User: The target is a bacterial DUF2442 domain-containing protein: MLHLIDAKYVSDYRIWVSFDDGSDGVVNLSNLLKGPIFEPLKEFDQFKAFTVDPELETVVWSNGADLAPEFLKAHLEPNH

The starting antibody Fv, numbered sequentially along each chain: VH: QVQLQESGAEVMKPGASVKISCKATGYTFTNYKMEWVKQRPGHGLEWIGEIKPKDGSTYYNEKFKGKATFTADTSSNTAYMQLSSLTSEDSAVYYCARGWNIFDYWGQGTTLTVSS VL: DIELTQSPATLSVTPGDSVSLSCRASQSVDVHLHWYQQKSHESPRLLIKYAQLSESGIPSRFSGSGSGTDFTLSINSVETEDFGMYFCQQIYSKPRTFGGGTKLEIK

Here is the predicted structure of the unmutated complex.
Amino acid sequence: MLHLIDAKYVSDYRIWVSFDDGSDGVVNLSNLLKGPIFEPLKEFDQFKAFTVDPELETVVWSNGADLAPEFLKAHLEPNH
Amino acid sequence: QVQLQESGAEVMKPGASVKISCKATGYTFTNYKMEWVKQRPGHGLEWIGEIKPKDGSTYYNEKFKGKATFTADTSSNTAYMQLSSLTSEDSAVYYCARGWNIFDYWGQGTTLTVSS
Amino acid sequence: DIELTQSPATLSVTPGDSVSLSCRASQSVDVHLHWYQQKSHESPRLLIKYAQLSESGIPSRFSGSGSGTDFTLSINSVETEDFGMYFCQQIYSKPRTFGGGTKLEIK
């Protein structure tokens, strides 16, 4: 099971994430914040206010939005 | 504590081969890539390439294909780089570094001197 | 290969000065650029990852900015332990490449 270790805001709708399998990278969420629970996160101040939940071991926002570690890993910006 | 311990300094003659080791402790060896970097005195850093210890797959900077060969031993948590057909251009400090996209821990460096 | 050009090659400063080190990429690397410090006889040390994220344990006087082709490492109020070499690295594409370095030295 994949777990998120850490996450930091980078710029725009980008966050850096690291996982317990040793991988890390940047995810661009600008086109991935879809649906009513994610709509408020389009405001940068709300977007930046994510935390890594120690129980879920993933990114969460105070409004209850979260993103699964597998989803974040699948959308890491590629190396060329 | 993550640690990368490289083998000791080497003095070699042109034409020889050398094998540098990098022993990893303090983390799951097969979860990360091992990166290799060359630093010549007074010059910058050059990426040589990488190995994934989990499956042994490698990627080489084109400049080092035929020069460098990477292996890894998962039973001893040790990565190796062999440099062949040594010339004075190979005199440098060689680092291993734990990777994926961030080189967050580095070995202490292995100084290689190739002299006639 | 993506070339990284660091300038200046040498910065001579007095402790307490604030400085900026430049790294320019030959093509866009987006935010995929890291900064390292290397003191004499030591291995490189990661300072800043992904252009602007401080690595754990790095003093707050170090900060990074930029995206695309132009990147800056800033040191606010240089301390004596900060003297040494500074390298940028791109991880946007392979081969991974480093800049030629900037030497920060005491005036």
């Amino acid at each position: 099971m994949l777990h998120l270790i850490d996450a930091k805001y980078v710029s725009d709708y980008r966050i850096w994430v690291s996982f317990d399998d040793g991988s890390d990278g940047v995810v661009n969420l600008s086109n991935l914040l879809k649906g009513p629970i994610f709509e408020p996160l389009k405001e940068f101040d709300q977007f930046k206010a994510f935390t890594v939940d120690p129980e879920l071991e993933t990114v969460v926002w105070s409004n209850g939005a979260d993103l699964a570690p597998e989803f974040l890993k699948a959308h890491l910006e590629p190396n060329h | 504590q993550v640690q990368l311990q490289e083998s000791g300094a080497e003095v070699m003659k042109p034409g020889a081969s050398v094998k540098i080791s990098c022993k990893a402790t303090g983390y799951t060896f097969t979860n990360y890539k091992m990166e290799w970097v060359k630093q010549r005195p007074g010059h910058g850093l050059e990426w040589i390439g990488e190995i994934k210890p989990k499956d042994g797959s490698t990627y080489y900077n084109e400049k080092f294909k035929g020069k460098a060969t990477f292996t890894a031993d998962t039973s001893s948590n040790t990565a190796y780089m062999q440099l062949s057909s040594l010339t004075s251009e190979d005199s440098a400090v060689y680092y291993c570094a734990r990777g994926w996209n961030i080189f967050d821990y580095w070995g202490q460096g292995t100084t290689l001197t190739v002299s006639s | 290969d993506i070339e990284l050009t660091q300038s200046p090659a040498t910065l001579s400063v007095t402790p307490g000065d604030s400085v900026s080190l430049s790294c320019r990429a030959s093509q866009s690397v987006d935010v995929h650029l890291h900064w390292y410090q290397q003191k004499s006889h030591e291995s490189p040390r990661l300072l800043i990852k992904y252009a602007q994220l401080s690595e754990s344990g790095i003093p707050s006087r170090f900060s990074g900015s930029g995206s695309g082709t132009d990147f800056t490492l800033s040191i606010n109020s240089v301390e004596t332990e900060d003297f040494g070499m500074y390298f940028c690295q791109q991880i946007y594409s392979k081969p991974r490449t480093f800049g030629g370095g900037t030497k920060l030295e005491i005036k």

Expert: Every structure and outcome here is a prediction, with no measured affinity behind it.

User: Light-chain Ile91, in CDR-L3, only grazes the target's Asn79. Might the I91S variant be expected to bind more poorly?

Expert: Yes, much poorer binding is expected, and the complex can no longer be modelled reliably. So slight a contact hardly explains that; the isoleucine may instead support the loop's shape. The starting design remains the running best.

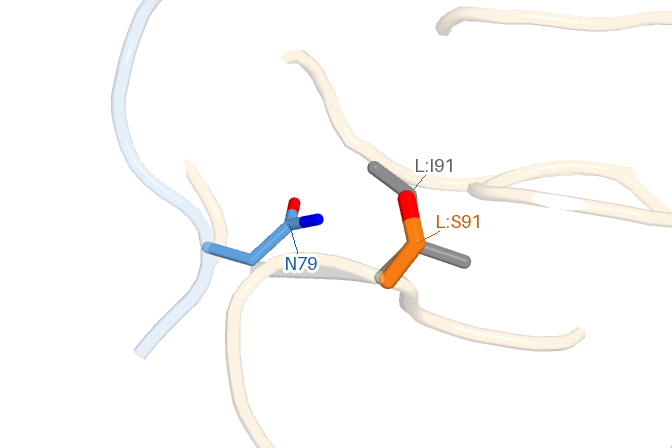
Light-chain I91S near the target's Asn79, with the old side chain gray, the new one orange and target residues blue. The close-ups each come from a single predicted structure, whose polar contacts are dashed; the text follows the consensus of the predictions, so the two can differ.

User: Heavy-chain Trp100, in CDR-H3, rests against the target's Ser23. How does W100N change affinity?

Expert: It probably raises it, making this the running best. Asn100 hydrogen-bonds to the target's Asp24, and the binder repositions. Heavy-chain Asn31 moves from the target's Asp21 to Ile5 and Asp20, heavy-chain Lys52 replaces Tyr32 against the target's Gly22, and heavy-chain Asn101 loses its bond to the target's Asn79. This polar patch seems to suit a small hydrogen-bonding side chain better than a bulky ring.

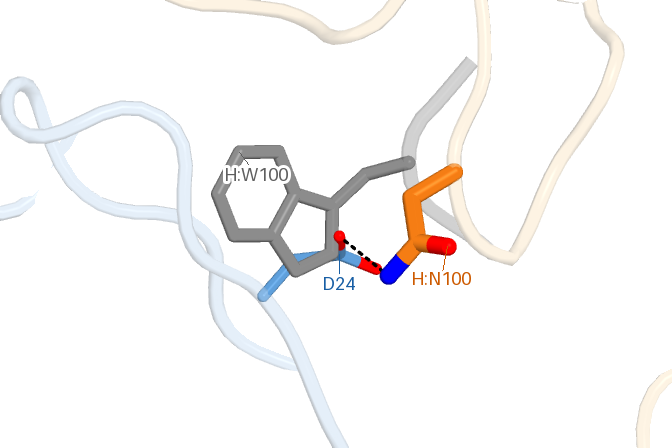
Heavy-chain W100N near the target's Asp24, with the old binder overlaid on the new pose.

User: Heavy-chain Tyr32, in CDR-H1, now just brushes the target's Ile5 and Gly22. Is Y32L beneficial, detrimental or neutral?

Expert: Detrimental, by prediction, so Tyr32 stays. Leucine does settle against Gly22, but the binder moves, returning heavy-chain Asn31 to the target's Asp21 and drawing heavy-chain Lys52 off Gly22. A branched side chain may be a poor substitute for a flat ring beside glycine's exposed backbone.

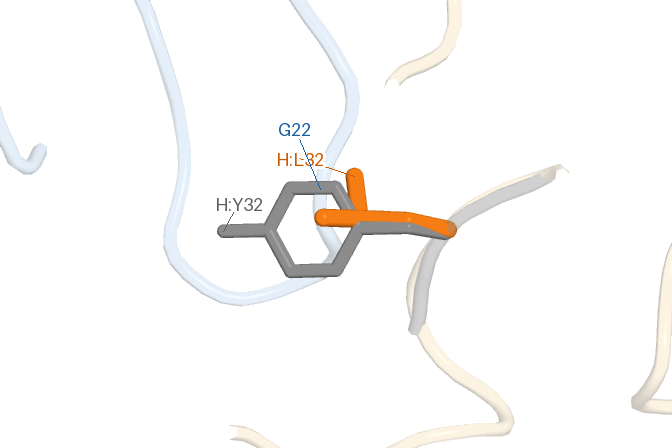
Heavy-chain Y32L near the target's Gly22, with the old binder overlaid on the new pose.

User: Light-chain His32, in CDR-L1, has only faint contact with the target's Val26 and Glu77. What is the expected effect of H32Y?

Expert: It is expected to enhance binding, and joins W100N in the running best. The tyrosine hydrogen-bonds to Glu77, its longer reach probably being the advantage. The binder also resettles, with heavy-chain Asn31 against the target's Asp21, heavy-chain Tyr32 against its Gly22, and heavy-chain Asn100 bonded to that glycine's backbone.

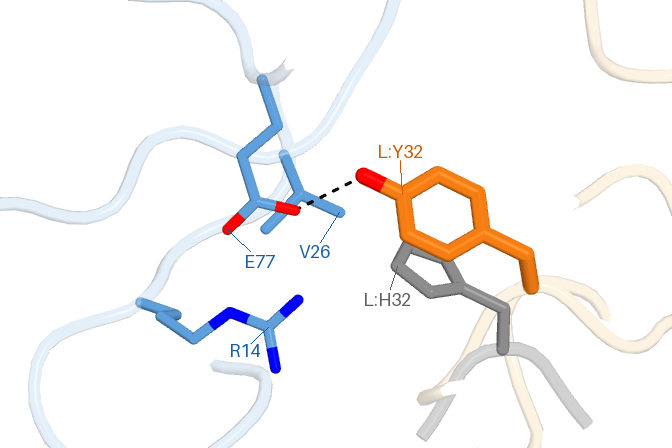
Light-chain H32Y near the target's Arg14, Val26 and Glu77.

User: With heavy-chain Tyr32 lying against the target's Gly22, would Y32F make the complex more or less stable?

Expert: About equally stable in the prediction, so the replacement is not kept. Phenylalanine makes the same contact, suggesting that the ring matters here and the hydroxyl is dispensable.

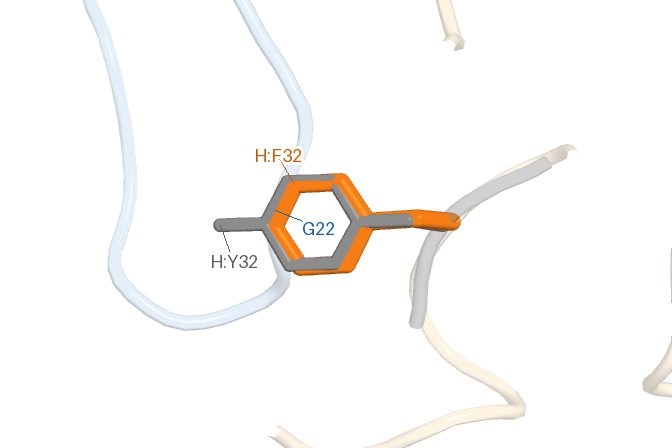
Heavy-chain Y32F near the target's Gly22.

User: Light-chain Ser93, in CDR-L3, skims the target's His80. Is binding better after S93I, or not?

Expert: Not better; it is predicted to be about unchanged, and Ser93 stays. Isoleucine makes fuller contact with His80, but light-chain Tyr92 loses a backbone hydrogen bond to that histidine. The two effects may cancel.

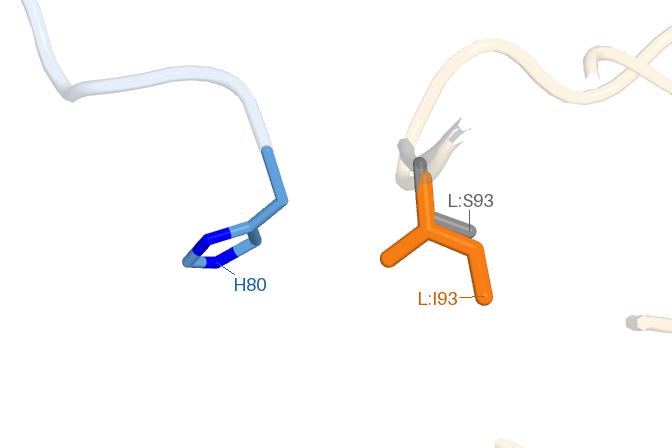
Light-chain S93I near the target's His80.

User: Light-chain Gln52, in CDR-L2, hydrogen-bonds to the backbone of the target's Val10. Might Q52F be expected to bind more poorly?

Expert: No; binding should be similar, and the running best stands. Phenylalanine leans against Val10, so nonpolar contact apparently makes up for the hydrogen bond. The backbone bond from light-chain Tyr92 to the target's His80 disappears here too, at no evident cost.

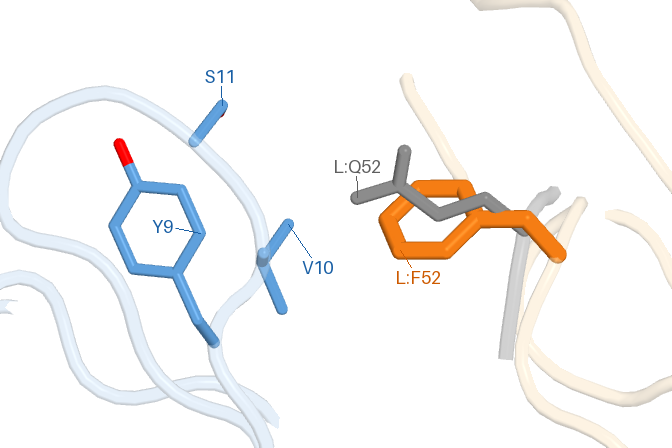
Light-chain Q52F near the target's Tyr9, Val10 and Ser11.

User: Light-chain Asp30, in CDR-L1, forms a salt bridge with the target's Arg14 while sitting near its like-charged Glu77. How does D30E change affinity?

Expert: It probably lowers it sharply, so Asp30 stays. Glutamate keeps both the salt bridge and the unfavorable neighbor, leaving the contacts no help in explaining the drop. Its extra length may fit badly between the two charges.

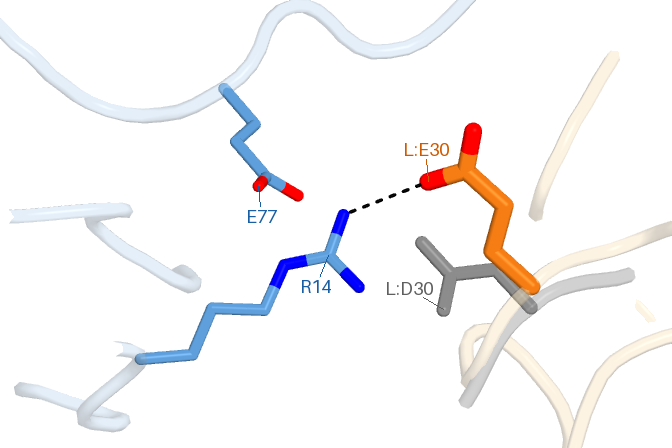
Light-chain D30E near the target's Arg14 and Glu77.

User: Light-chain Lys49, a framework residue, lies against the target's Trp16. Which label fits K49D: beneficial, detrimental or neutral?

Expert: Neutral, as modelled, and it is not carried forward. Aspartate exchanges the Trp16 contact for a salt bridge with the target's Lys8. The binder also slides, and heavy-chain Asn100 loses its bond to the target's Gly22, so the new charge pair may only offset what is given up.

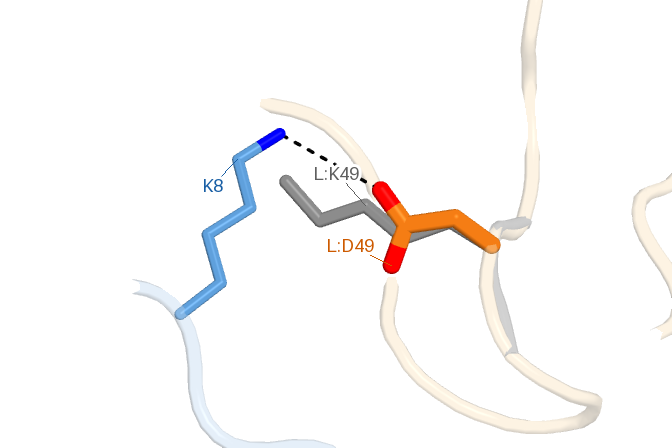
Light-chain K49D near the target's Lys8, with the old binder overlaid on the new pose.

User: Light-chain Arg96, in CDR-L3, has no consistent contact with the target. What effect is expected from R96N?

Expert: It is expected to diminish binding, so Arg96 stays. Asparagine makes no lasting contact either, which points to something indirect. The arginine might brace neighboring loops or complement the target's overall negative charge.

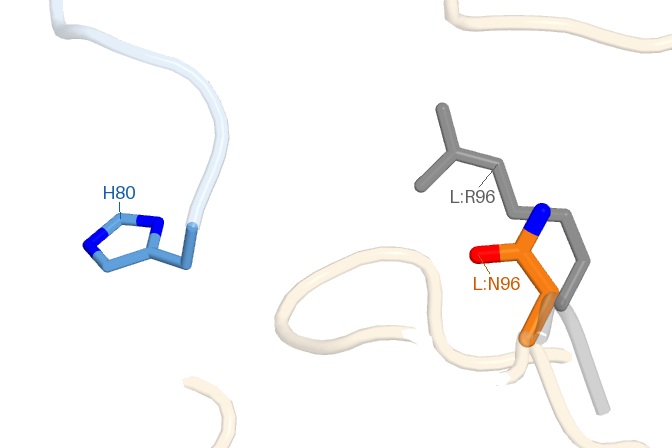
Light-chain R96N near the target's His80.

User: Back to light-chain Ser93, at the edge of the target's His80. Would S93P make the complex more or less stable?

Expert: Far less stable, according to the prediction, and it is dropped. Proline loses touch with the target and the binder moves, breaking the contacts of heavy-chain Asn31, Tyr32 and Asn100 with the target's Asp21 and Gly22. Since isoleucine is tolerated, the likely trouble is proline's constraint on the loop backbone.

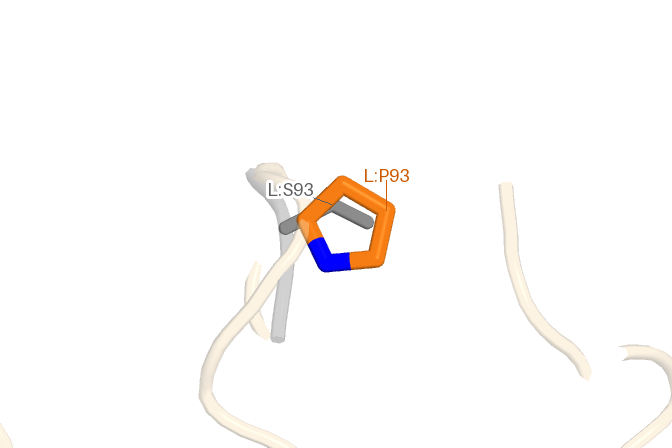
Light-chain S93P, with the old binder overlaid on the new pose and no target residue near enough to draw.

User: Light-chain Tyr32 hydrogen-bonds to the target's Glu77. Is binding better after Y32F in this chain, or not?

Expert: No, it is predicted to be worse, and the tyrosine stays. Phenylalanine only grazes the target's Arg14, Val26 and Glu77, while light-chain Tyr92 rearranges its backbone bond to the target's His80. With both histidine and phenylalanine faring worse, the hydroxyl that reaches Glu77 looks like the useful part.

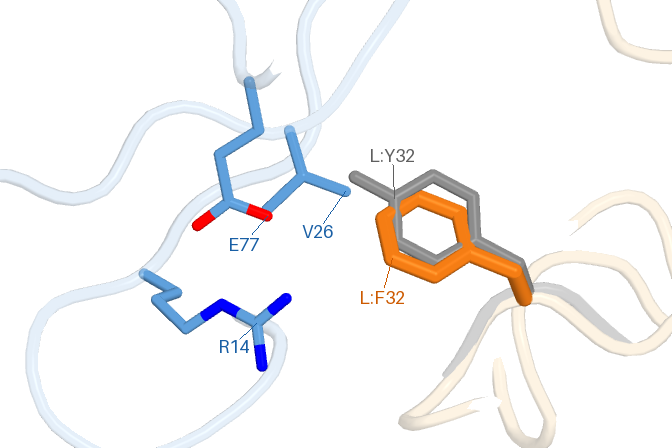
Light-chain Y32F near the target's Arg14, Val26 and Glu77.

User: Heavy-chain Tyr32 still covers the target's Gly22. Might Y32D be expected to bind more poorly?

Expert: Yes, poorer binding is expected, so the running best holds. Aspartate hardly reaches Gly22 and brings negative charge toward an acidic loop. Together with the leucine and phenylalanine results, this suggests a preference for an aromatic ring.

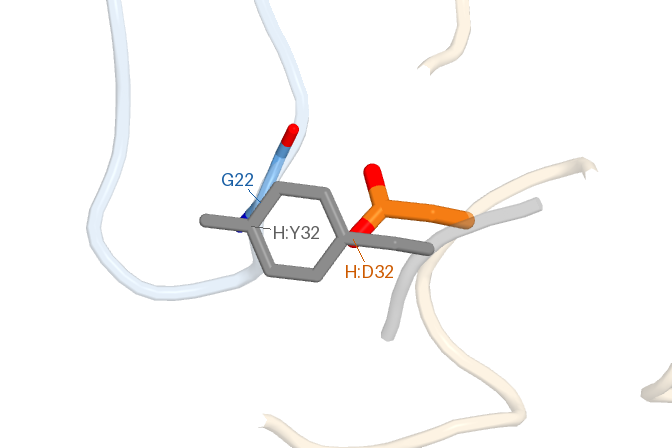
Heavy-chain Y32D near the target's Gly22.

User: Light-chain Tyr50, in CDR-L2, nestles against the target's Trp16 and Val26 and hydrogen-bonds to its Asp24. How does Y50H change affinity?

Expert: It probably lowers it greatly, and Tyr50 stays. Histidine touches the target's Val10 and Trp16 but loses Val26 and the Asp24 bond, and heavy-chain Ile102 also parts from Asp24. The smaller ring seems unable to span both the nonpolar surface and the carboxylate.

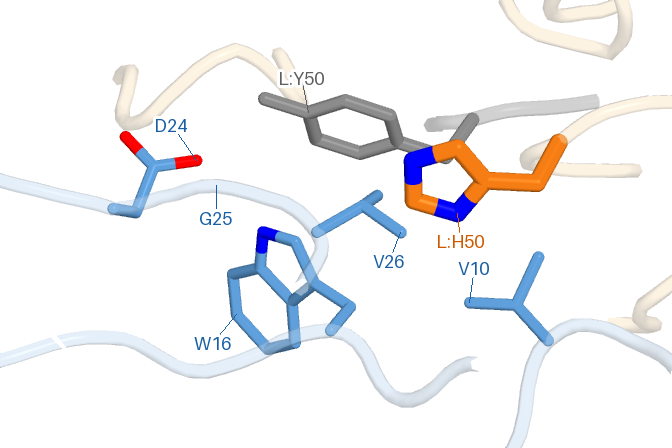
Light-chain Y50H near the target's Val10, Trp16, Asp24, Gly25 and Val26.

User: Heavy-chain Lys33, in CDR-H1, makes no lasting contact with the target. Is K33D beneficial, detrimental or neutral?

Expert: Beneficial, by prediction, and it enters the running best. Aspartate makes no lasting contact either, so the interface does not explain the gain. Reversing the charge may steady the binder's own loops, though that is conjecture.

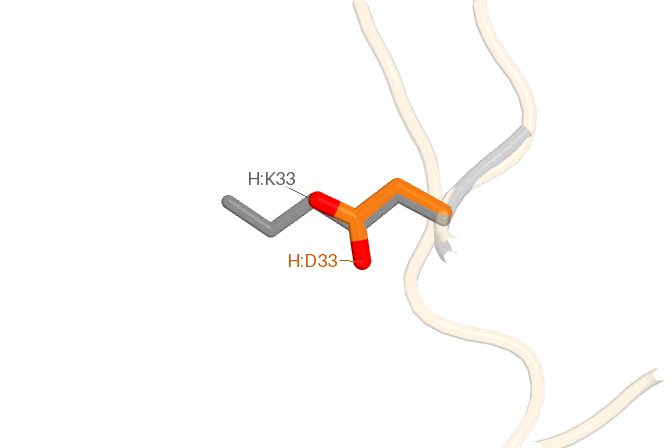
Heavy-chain K33D, with no target residue near enough to draw.

User: Light-chain Ala51, in CDR-L2, is not in regular contact with the target. What is the expected effect of A51L?

Expert: It is expected to have essentially no effect, and is not kept. Leucine also stays clear of the target, which probably explains the tolerance. Light-chain Ser93 gains contact with the target's His80, without evident benefit.

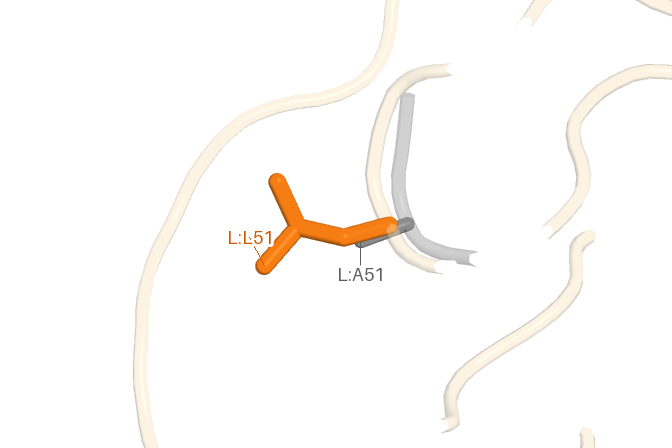
Light-chain A51L, with no target residue near enough to draw.

User: Heavy-chain Asn100 hydrogen-bonds to the backbone of the target's Gly22. Would the reversion N100W make the complex more or less stable?

Expert: Much less stable, as computed, so Asn100 stays. Tryptophan returns to the target's Ser23 and forfeits the hydrogen bond. This agrees with the earlier round: polar pairing seems worth more here than bulk.

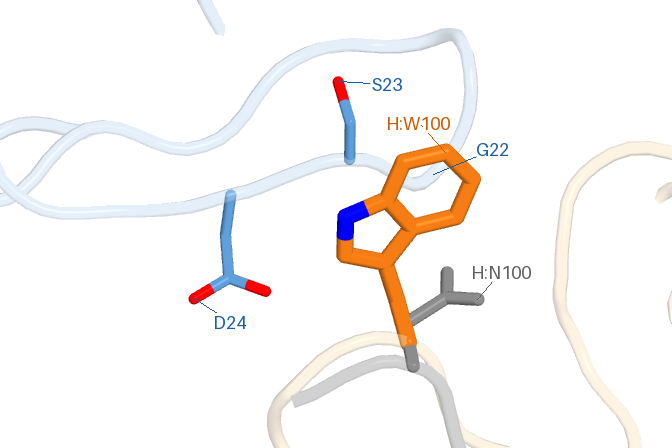
Heavy-chain N100W near the target's Gly22, Ser23 and Asp24.

User: Light-chain Asp30 still pairs with the target's Arg14, close to its Glu77. With heavy-chain K33D now present, is binding better after light-chain D30E, or not?

Expert: No, it is again predicted to be far worse, and Asp30 stays. This time glutamate loses the salt bridge while remaining near Glu77. Because the earlier drop comes with the bridge intact, side-chain length is the likelier common cause.

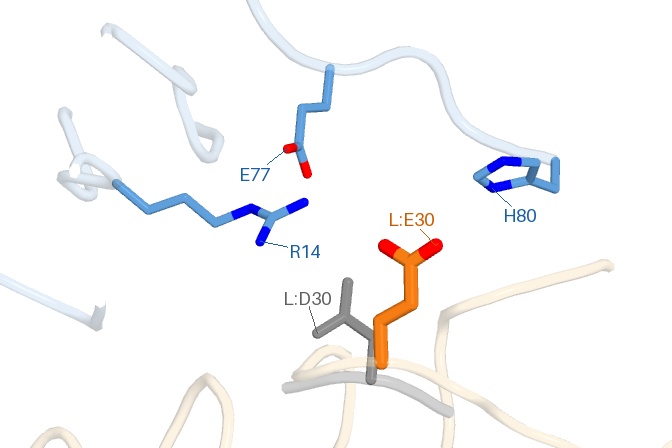
Light-chain D30E near the target's Arg14, Glu77 and His80.

User: Which design comes out best overall?

Expert: The one with heavy-chain W100N and K33D and light-chain H32Y. It has a confidently modelled interface and is predicted to bind far better than the starting design: VH: QVQLQESGAEVMKPGASVKISCKATGYTFTNYDMEWVKQRPGHGLEWIGEIKPKDGSTYYNEKFKGKATFTADTSSNTAYMQLSSLTSEDSAVYYCARGNNIFDYWGQGTTLTVSS VL: DIELTQSPATLSVTPGDSVSLSCRASQSVDVYLHWYQQKSHESPRLLIKYAQLSESGIPSRFSGSGSGTDFTLSINSVETEDFGMYFCQQIYSKPRTFGGGTKLEIK

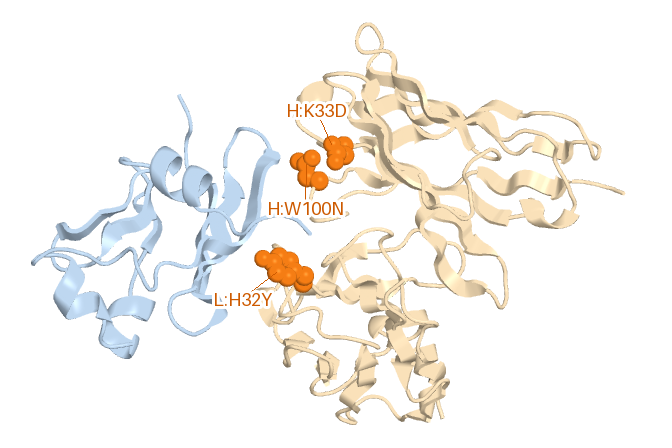
The whole final complex, with the target pale blue, the binder pale orange and side chains that differ from the start as orange spheres.

User: What does this target want from a binder?

Expert: On the light-chain side, the predictions favor Tyr50 spanning the target's Trp16, Val26 and Asp24, Tyr32 reaching its Glu77, and the short Asp30 pairing with its Arg14. Light-chain Leu53 adds contact with the target's Lys8 and Trp16, and light-chain Tyr92 with its His80, though neither is tested by replacement.

On the heavy-chain side, they favor an aromatic ring at position 32 over the target's Gly22 and a small polar asparagine at 100 bonding to that glycine's backbone. Heavy-chain Asn101 and Ile102, also untested, engage the target's Asp24. Heavy-chain Asp33 and light-chain Ile91 and Arg96 are preferred despite little or no direct contact.

Light-chain positions 49, 51 and 52 tolerate the replacements tried, as 93 does isoleucine, but without predicted gain. In the light chain, the predictions advise against lengthening Asp30, shrinking Tyr50, removing Tyr32's hydroxyl or putting proline at 93. In the heavy chain, they disfavor tryptophan at 100 and leucine or aspartate at 32.